How does a small helical protein hold on to a surface that is partly greasy and partly charged? On our target, the DNA repair protein RadC from Sphaerochaeta, leucines and a proline lie among acidic side chains and loop backbone. A binder has to cover the nonpolar atoms without stranding the polar ones.

Here is the target: MRSEVMKKYENLKKQQLIDILVSMAVSETPSIGTPSEVYSRLIKCIPLEDFFFNEHFFSITLNGAHQVVDVHAITKGLVNRTLVHPREVFRPVILDNATAIVIAHNHPSGNLEPSMEDKDITMRLRQAGDILGIKVLDHLIFSPNGYHSMLENEEF

And here is our starting minibinder, with three helices: GKAAVLRVLLRVYALLERVDRAASRVRNPRLRREYLAVVRRNDRRLGRVLRRLEAATDGDPAELHNQRYILNAIARGLRVKLREIARQ

In silico complex, binder last:
Amino acid sequence: MRSEVMKKYENLKKQQLIDILVSMAVSETPSIGTPSEVYSRLIKCIPLEDFFFNEHFFSITLNGAHQVVDVHAITKGLVNRTLVHPREVFRPVILDNATAIVIAHNHPSGNLEPSMEDKDITMRLRQAGDILGIKVLDHLIFSPNGYHSMLENEEF
Amino acid sequence: GKAAVLRVLLRVYALLERVDRAASRVRNPRLRREYLAVVRRNDRRLGRVLRRLEAATDGDPAELHNQRYILNAIARGLRVKLREIARQ
């Protein structure tokens, strides 16, 4: 397989890579959030009763150390680009002085597959975030039984 | 810092190589092509991470943390694919 990463790996012998790692200061910075950790925070934000009635759309704001600053409930109701507008998503994010967000919403059905509308909204929010200097890292679709990360599934 | 994230990158790259080897052994040609396409897409994603890490400094913790999150997500996706391939 010929690829950019394969070229870098082939051009860097294991010893060179080990030497690079040894020569760098080892950071004790808190671990960066994972999709699983974000999901754990989200599932606590919706009363079980509300989960089955409506789609709830959230932004999870992160500071420069990827500590969760806040979880913002953006909309309650059908997730579509009219209700989930960039101005509404990014208003609280800007006020938080966030540098990155994860966006998320639940499917009351429990089906974790992204819809076409979910993908469309994701693209629009990523583009807006790029202009604003706020990285949209991922979009999670979640239920009480688990989550689907679009980043994990190569949809980012 | 940067060293820690580079260590994660190397581990994810090793995981990608395991998926590549497993995908190459899949007998069904359509499934094999699909799995190898996953490998190629993730190889490009890891290339972007490497470029970002090469440009980053320890003075930009947000960028390093962004790349760490991306690497963790890629790793999880690859582990799922490896289990799928093992069932073939």
């Amino acid at each position: 397989m010929r690829s950019e990463v394969m070229k870098k790996y082939e051009n860097l012998k294991k010893q060179q890579l080990i030497d690079i790692l040894v020569s760098m200061a080892v950071s004790e910075t808190p671990s960066i959030g994972t999709p699983s950790e974000v999901y754990s925070r989200l599932i606590k934000c919706i009363p079980l009763e509300d989960f089955f009635f409506n789609e709830h759309f959230f932004s999870i704001t992160l500071n420069g150390a990827h500590q969760v600053v806040d979880v913002h409930a953006i909309t309650k109701g059908l997730v579509n680009r009219t209700l989930v507008h960039p101005r509404e998503v990014f208003r609280p994010v800007i006020l938080d002085n966030a540098t990155a967000i994860v966006i998320a919403h639940n499917h009351p059905s429990g089906n974790l597959e992204p819809s076409m509308e979910d993908k469309d909204i994701t693209m629009r929010l990523r583009q807006a975030g790029d202009i604003l200097g706020i990285k949209v890292l991922d979009h999670l679709i979640f239920s009480p039984n688990g989550y689907h990360s679009m980043l994990e599934n190569e949809e980012f | 810092g940067k060293a820690a994230v580079l260590r994660v990158l190397l581990r994810v790259y090793a995981l990608l190589e395991r998926v590549d080897r497993a995908a190459s052994r899949v007998r069904n040609p359509r499934l094999r092509r699909e799995y190898l396409a996953v490998v190629r897409r993730n190889d490009r994603r890891l290339g972007r991470v490497l470029r970002r890490l090469e440009a980053a400094t320890d003075g930009d913790p947000a960028e390093l943390h962004n790349q760490r999150y991306i690497l963790n997500a890629i790793a999880r996706g690859l582990r799922v694919k490896l289990r799928e391939i093992a069932r073939q």

Every structure and binding effect we will see is a model's prediction, and none is an experimental finding. We mutate only the binder, comparing each mutant with the best design so far, which I call the reference.

## Mutant 1: V38F

We begin in helix 2 with V38F, and the modelled interaction gets stronger. Valine only grazes the target's E154, whereas phenylalanine lies against it, so the extra reach probably helps. The gain comes even though binder R51 and E54 lose their salt bridges to target E4 and K8. This mutant becomes the reference.

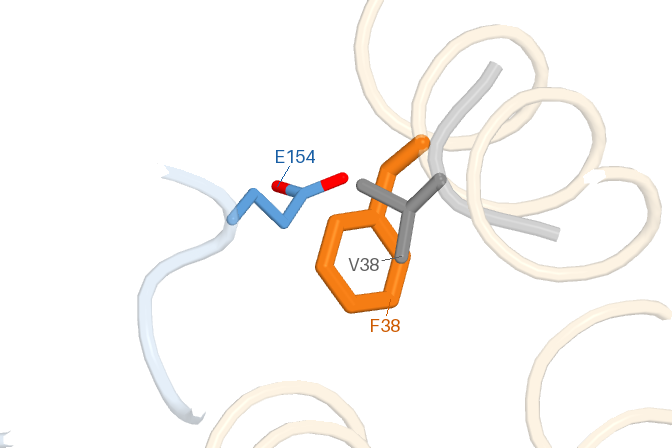
V38F beside target E154, with the old side chain gray, the new one orange and target residues blue. Here and below, any dashes link polar atoms that lie close in one sampled model; the text counts only contacts that most of the models share.

## Mutant 2: A73V

A73V, in helix 3, brings a large predicted loss. The alanine nestles against target P35, L151 and E152, and with valine there is no reliable bound pose. Presumably the space fits a methyl group and little more. We keep alanine.

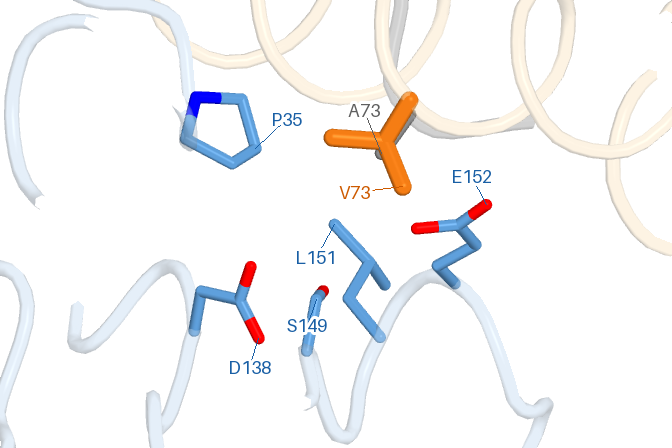
A73V with target P35, D138, S149, L151 and E152.

## Mutant 3: R7W

With R7W in helix 1, predicted binding is weaker. Neither the reference's arginine nor the tryptophan touches the target consistently. Elsewhere, binder E54 regains its salt bridge and L50 meets target V5, so the contacts don't explain the loss. Arginine stays.

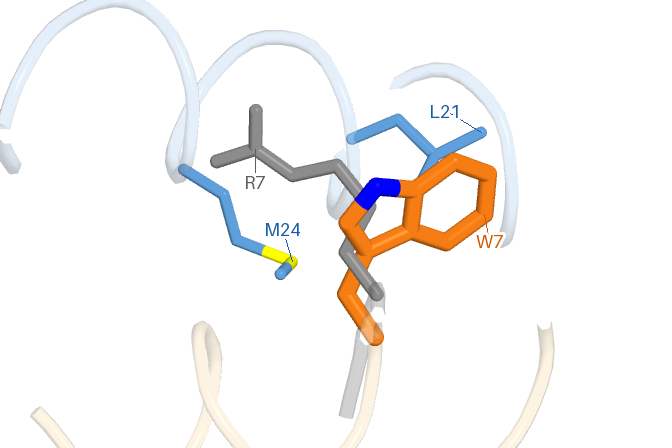
R7W with target L21 and M24.

## Mutant 4: R45N+R76Y

R45N+R76Y makes the modelled interaction much weaker. In the reference, R45 on helix 2 hydrogen-bonds to the backbone of target L151 and rests against E154. R76 on helix 3 hydrogen-bonds to target Y147 and forms a salt bridge with E152. Removing both positive charges from this acidic region leaves no dependable pose, but this mutant cannot apportion the blame. Both are set aside.

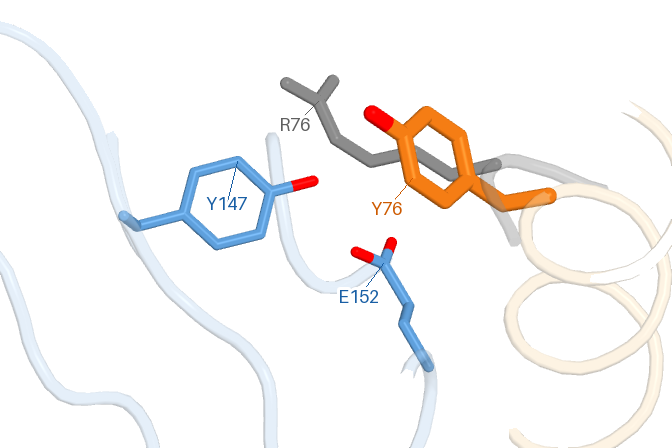
R76Y with target Y147 and E152.

## Mutant 5: Y69N

Next is Y69N in helix 3, a large predicted loss. The tyrosine lies against target G33, T34, P35, L137 and L151 and hydrogen-bonds to D138, serving both the greasy and the charged parts of the site. Asparagine is probably too short and polar to do the same, and the model cannot place the binder with confidence. Tyrosine stays.

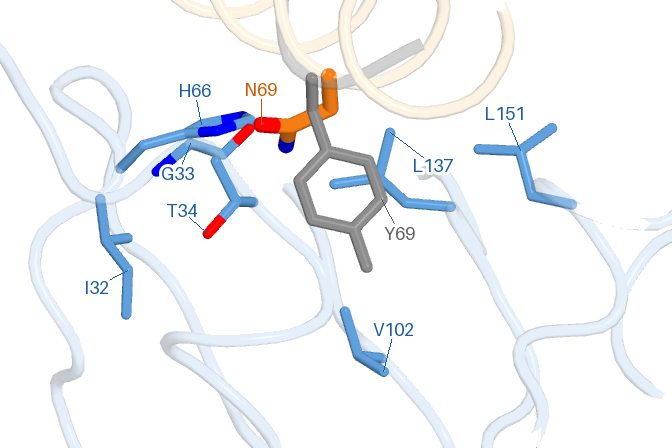
Y69N laid onto the earlier design's pose, with target I32, G33, T34, H66, V102, L137 and L151.

## Mutant 6: R45N

Now take R45N alone: predicted binding is far weaker. Again no trustworthy pose emerges. Asparagine likely cannot span the distance to the target's L151 backbone, and it offers E154 no opposite charge. So this mutation suffices for a loss like the pair's, and R76Y's own effect remains unknown. We retain R45.

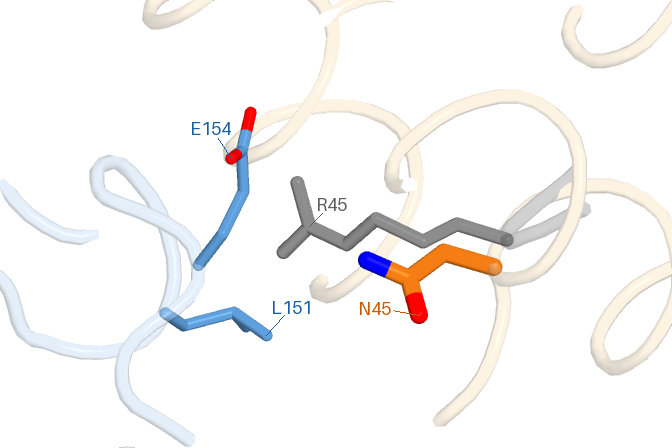
R45N with target L151 and E154.

## Mutant 7: N72G

For N72G, in helix 3, the modelled interaction gets weaker. The asparagine hydrogen-bonds to the backbone of target G33 and leans on T34. Glycine keeps neither contact, and the pose shifts. Those missing contacts may be the cause, along with glycine's tendency to loosen a helix. The reference stands.

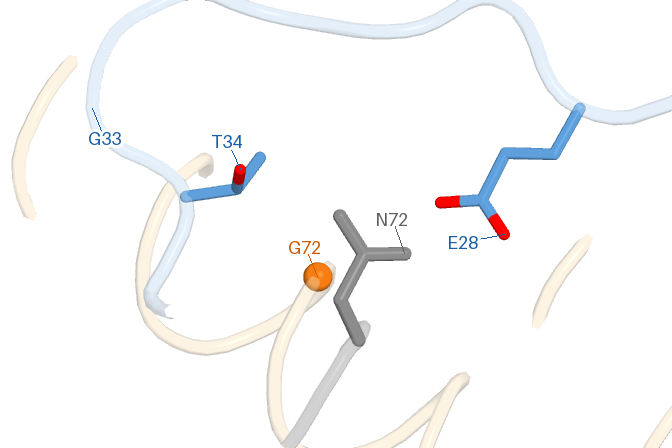
N72G with target E28, G33 and T34.

## Mutant 8: N72Y

N72Y, at the same position, gives a predicted loss. Tyrosine still rests on target T34 but makes no hydrogen bond to G33. The smallest residue and a bulky one both give up that bond, which suggests it is what asparagine contributes. We keep N72.

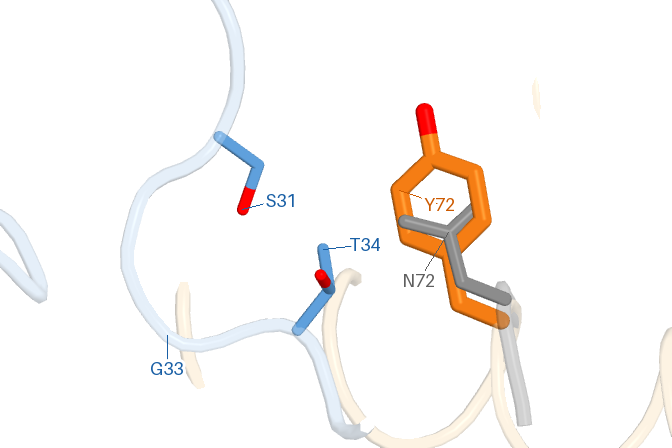
N72Y with target S31, G33 and T34.

## Mutant 9: Y13F+N42Q

Predicted binding is weaker with Y13F+N42Q. On helix 1, the reference's Y13 has no steady partner, while phenylalanine meets target Y9. On helix 2, glutamine preserves N42's hydrogen bond to target E154. But the pose shifts, and although binder R68 gains a bond to target S31, binder R45 stops packing against E154 and A73 leaves P35. That rearrangement may be the cost, though we cannot pin it on either mutation. Neither is kept.

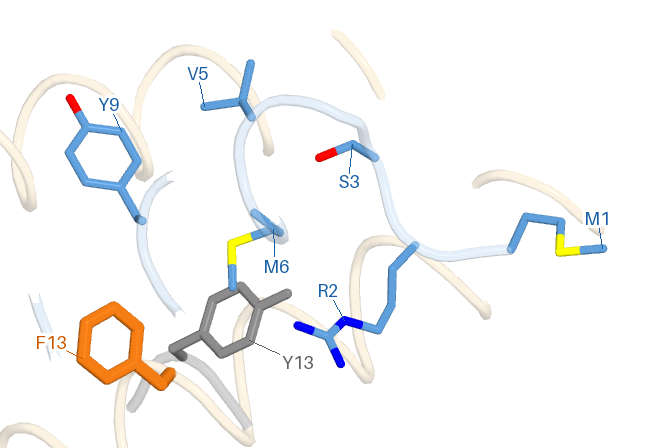
Y13F with target M1, R2, S3, V5, M6 and Y9.

## Mutant 10: R41N

R41N, on helix 2, weakens the modelled interaction sharply. The arginine forms a salt bridge with target E154; with the short, neutral asparagine, no convincing pose is found. As at position 45, this glutamate seems to call for length and positive charge. R41 remains.

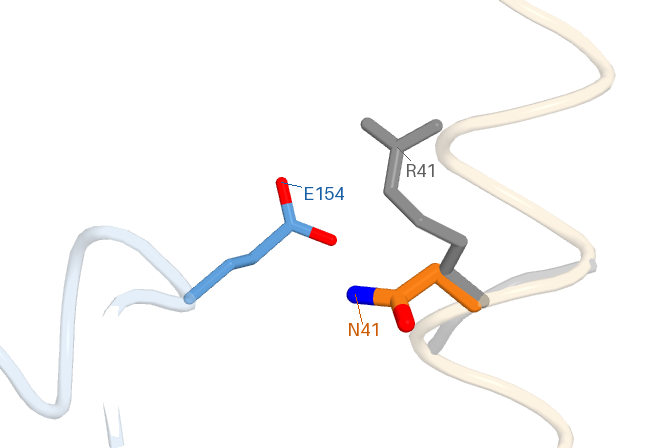
R41N laid onto the earlier design's pose, with target E154.

## Mutant 11: D20I

D20I in helix 1 produces a predicted loss. Neither aspartate nor isoleucine holds a contact with the target, so the interface offers no explanation. We leave the aspartate in place.

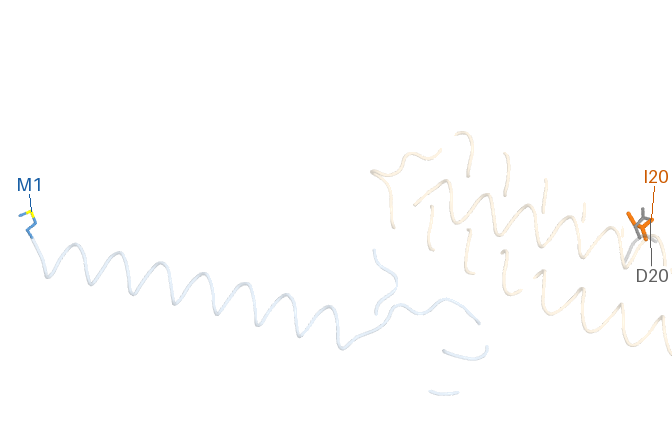
D20I with target M1.

## Mutant 12: R7Y

Back in helix 1, R7Y leaves predicted binding essentially unchanged. Unlike arginine, tyrosine settles against the target's nonpolar L17 and I20, and binder E54 again pairs with target K8. Additional contacts, then, need not add up to a gain. The reference keeps R7.

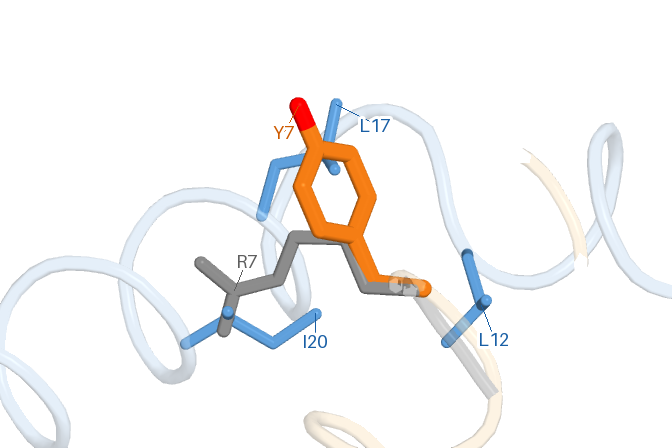
R7Y with target L12, L17 and I20, the old binder laid onto the new pose.

## Mutant 13: A4V+N66Q

The modelled interaction gets weaker with A4V+N66Q. Position 4, in helix 1, has no stable contact either way. On helix 3, N66 hydrogen-bonds to target H66 and lies against K135 and L137. The longer glutamine keeps that packing and reaches A100 but loses the bond, while binder A62 stops packing against target G64. Poorer fit here is plausible, although A4V may contribute. We drop both.

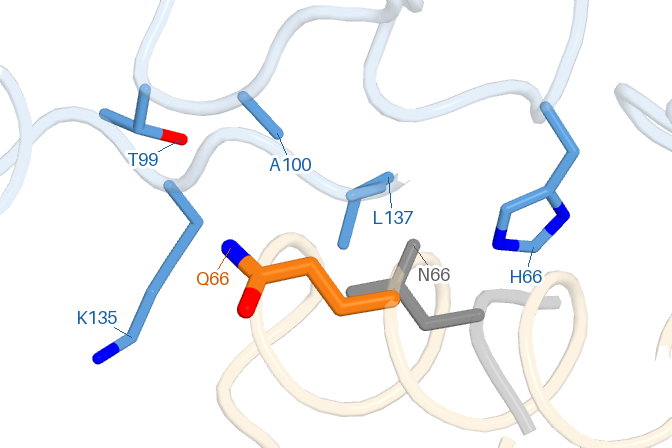
N66Q with target H66, T99, A100, K135 and L137.

## Mutant 14: F38H

F38H, in helix 2, comes out as a predicted loss. Histidine trades phenylalanine's packing on target E154 for a hydrogen bond to it. Binder R41 and N42 already give that glutamate polar partners, so a broad nonpolar ring may be more useful, which also fits its advantage over valine. F38 stays.

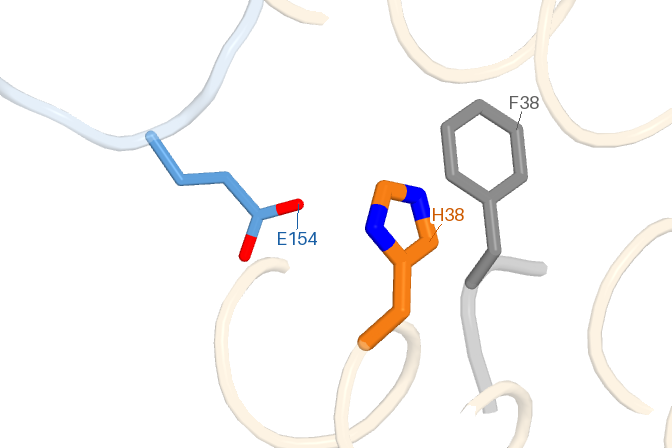
F38H with target E154.

## Mutant 15: E34R+P61T

With E34R+P61T, predicted binding is stronger. Position 34, in helix 2, makes no lasting contact before or after. In helix 3, P61 brushes target G64, and threonine brushes both G64 and A65. Such faint contacts explain little. Reversing a charge might suit the acidic site, or replacing proline might relax the helix, but neither is tested alone. Both join the reference.

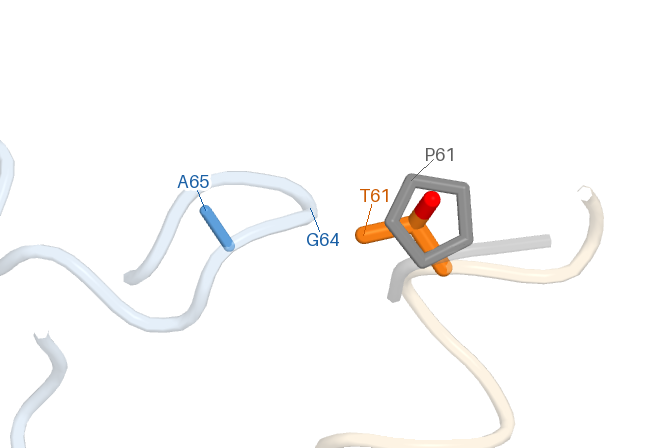
P61T with target G64 and A65.

## Mutant 16: L10A

L10A, in helix 1, yields a predicted gain. Neither the reference's leucine nor the alanine engages the target steadily, so the contacts leave this unexplained. We carry the mutation forward.

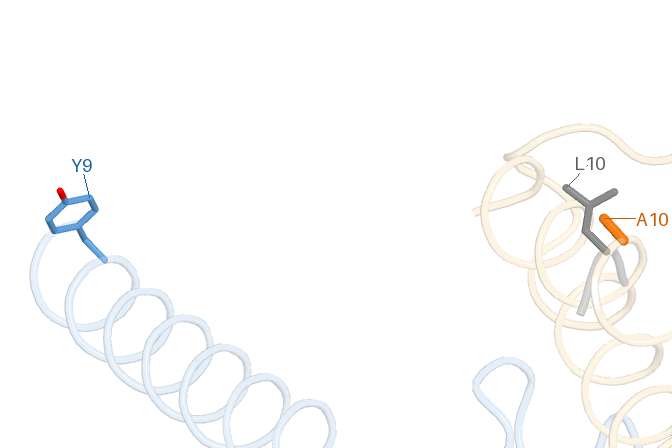
L10A with target Y9.

## What this target wants

Our best design overall carries V38F+E34R+P61T+L10A, and its predicted binding is far stronger than the starting design's, with a confidently modelled interface.

Here is its sequence: GKAAVLRVLARVYALLERVDRAASRVRNPRLRRRYLAFVRRNDRRLGRVLRRLEAATDGDTAELHNQRYILNAIARGLRVKLREIARQ

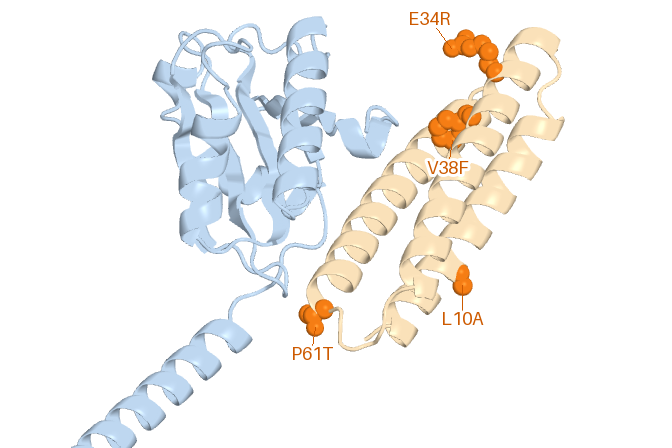
The final complex, with the target pale blue, the binder pale orange and side chains that differ from the start as orange spheres.

The predictions favor an interface carried by helices 2 and 3. On helix 2, they favor surrounding target E154 with long, positive arginines at 41 and 45, a hydrogen-bonding amide at 42 and a nonpolar ring at 38.

On helix 3, they favor tyrosine at 69, covering nonpolar surface while bonding to target D138, and a small alanine at 73 against target P35 and L151. Asparagine suits 72, where it bonds to the target's G33 backbone, and probably 66, opposite target H66. Binder A62, H65, I70 and R76 complete the interface, though none is tested alone.

What should we avoid? The predictions argue most strongly against shortening R41, R45 or Y69 to asparagine, or crowding position 73. They also give little reason to add hydrophobic bulk to helix 1, which makes no steady contact with the target in the final complex.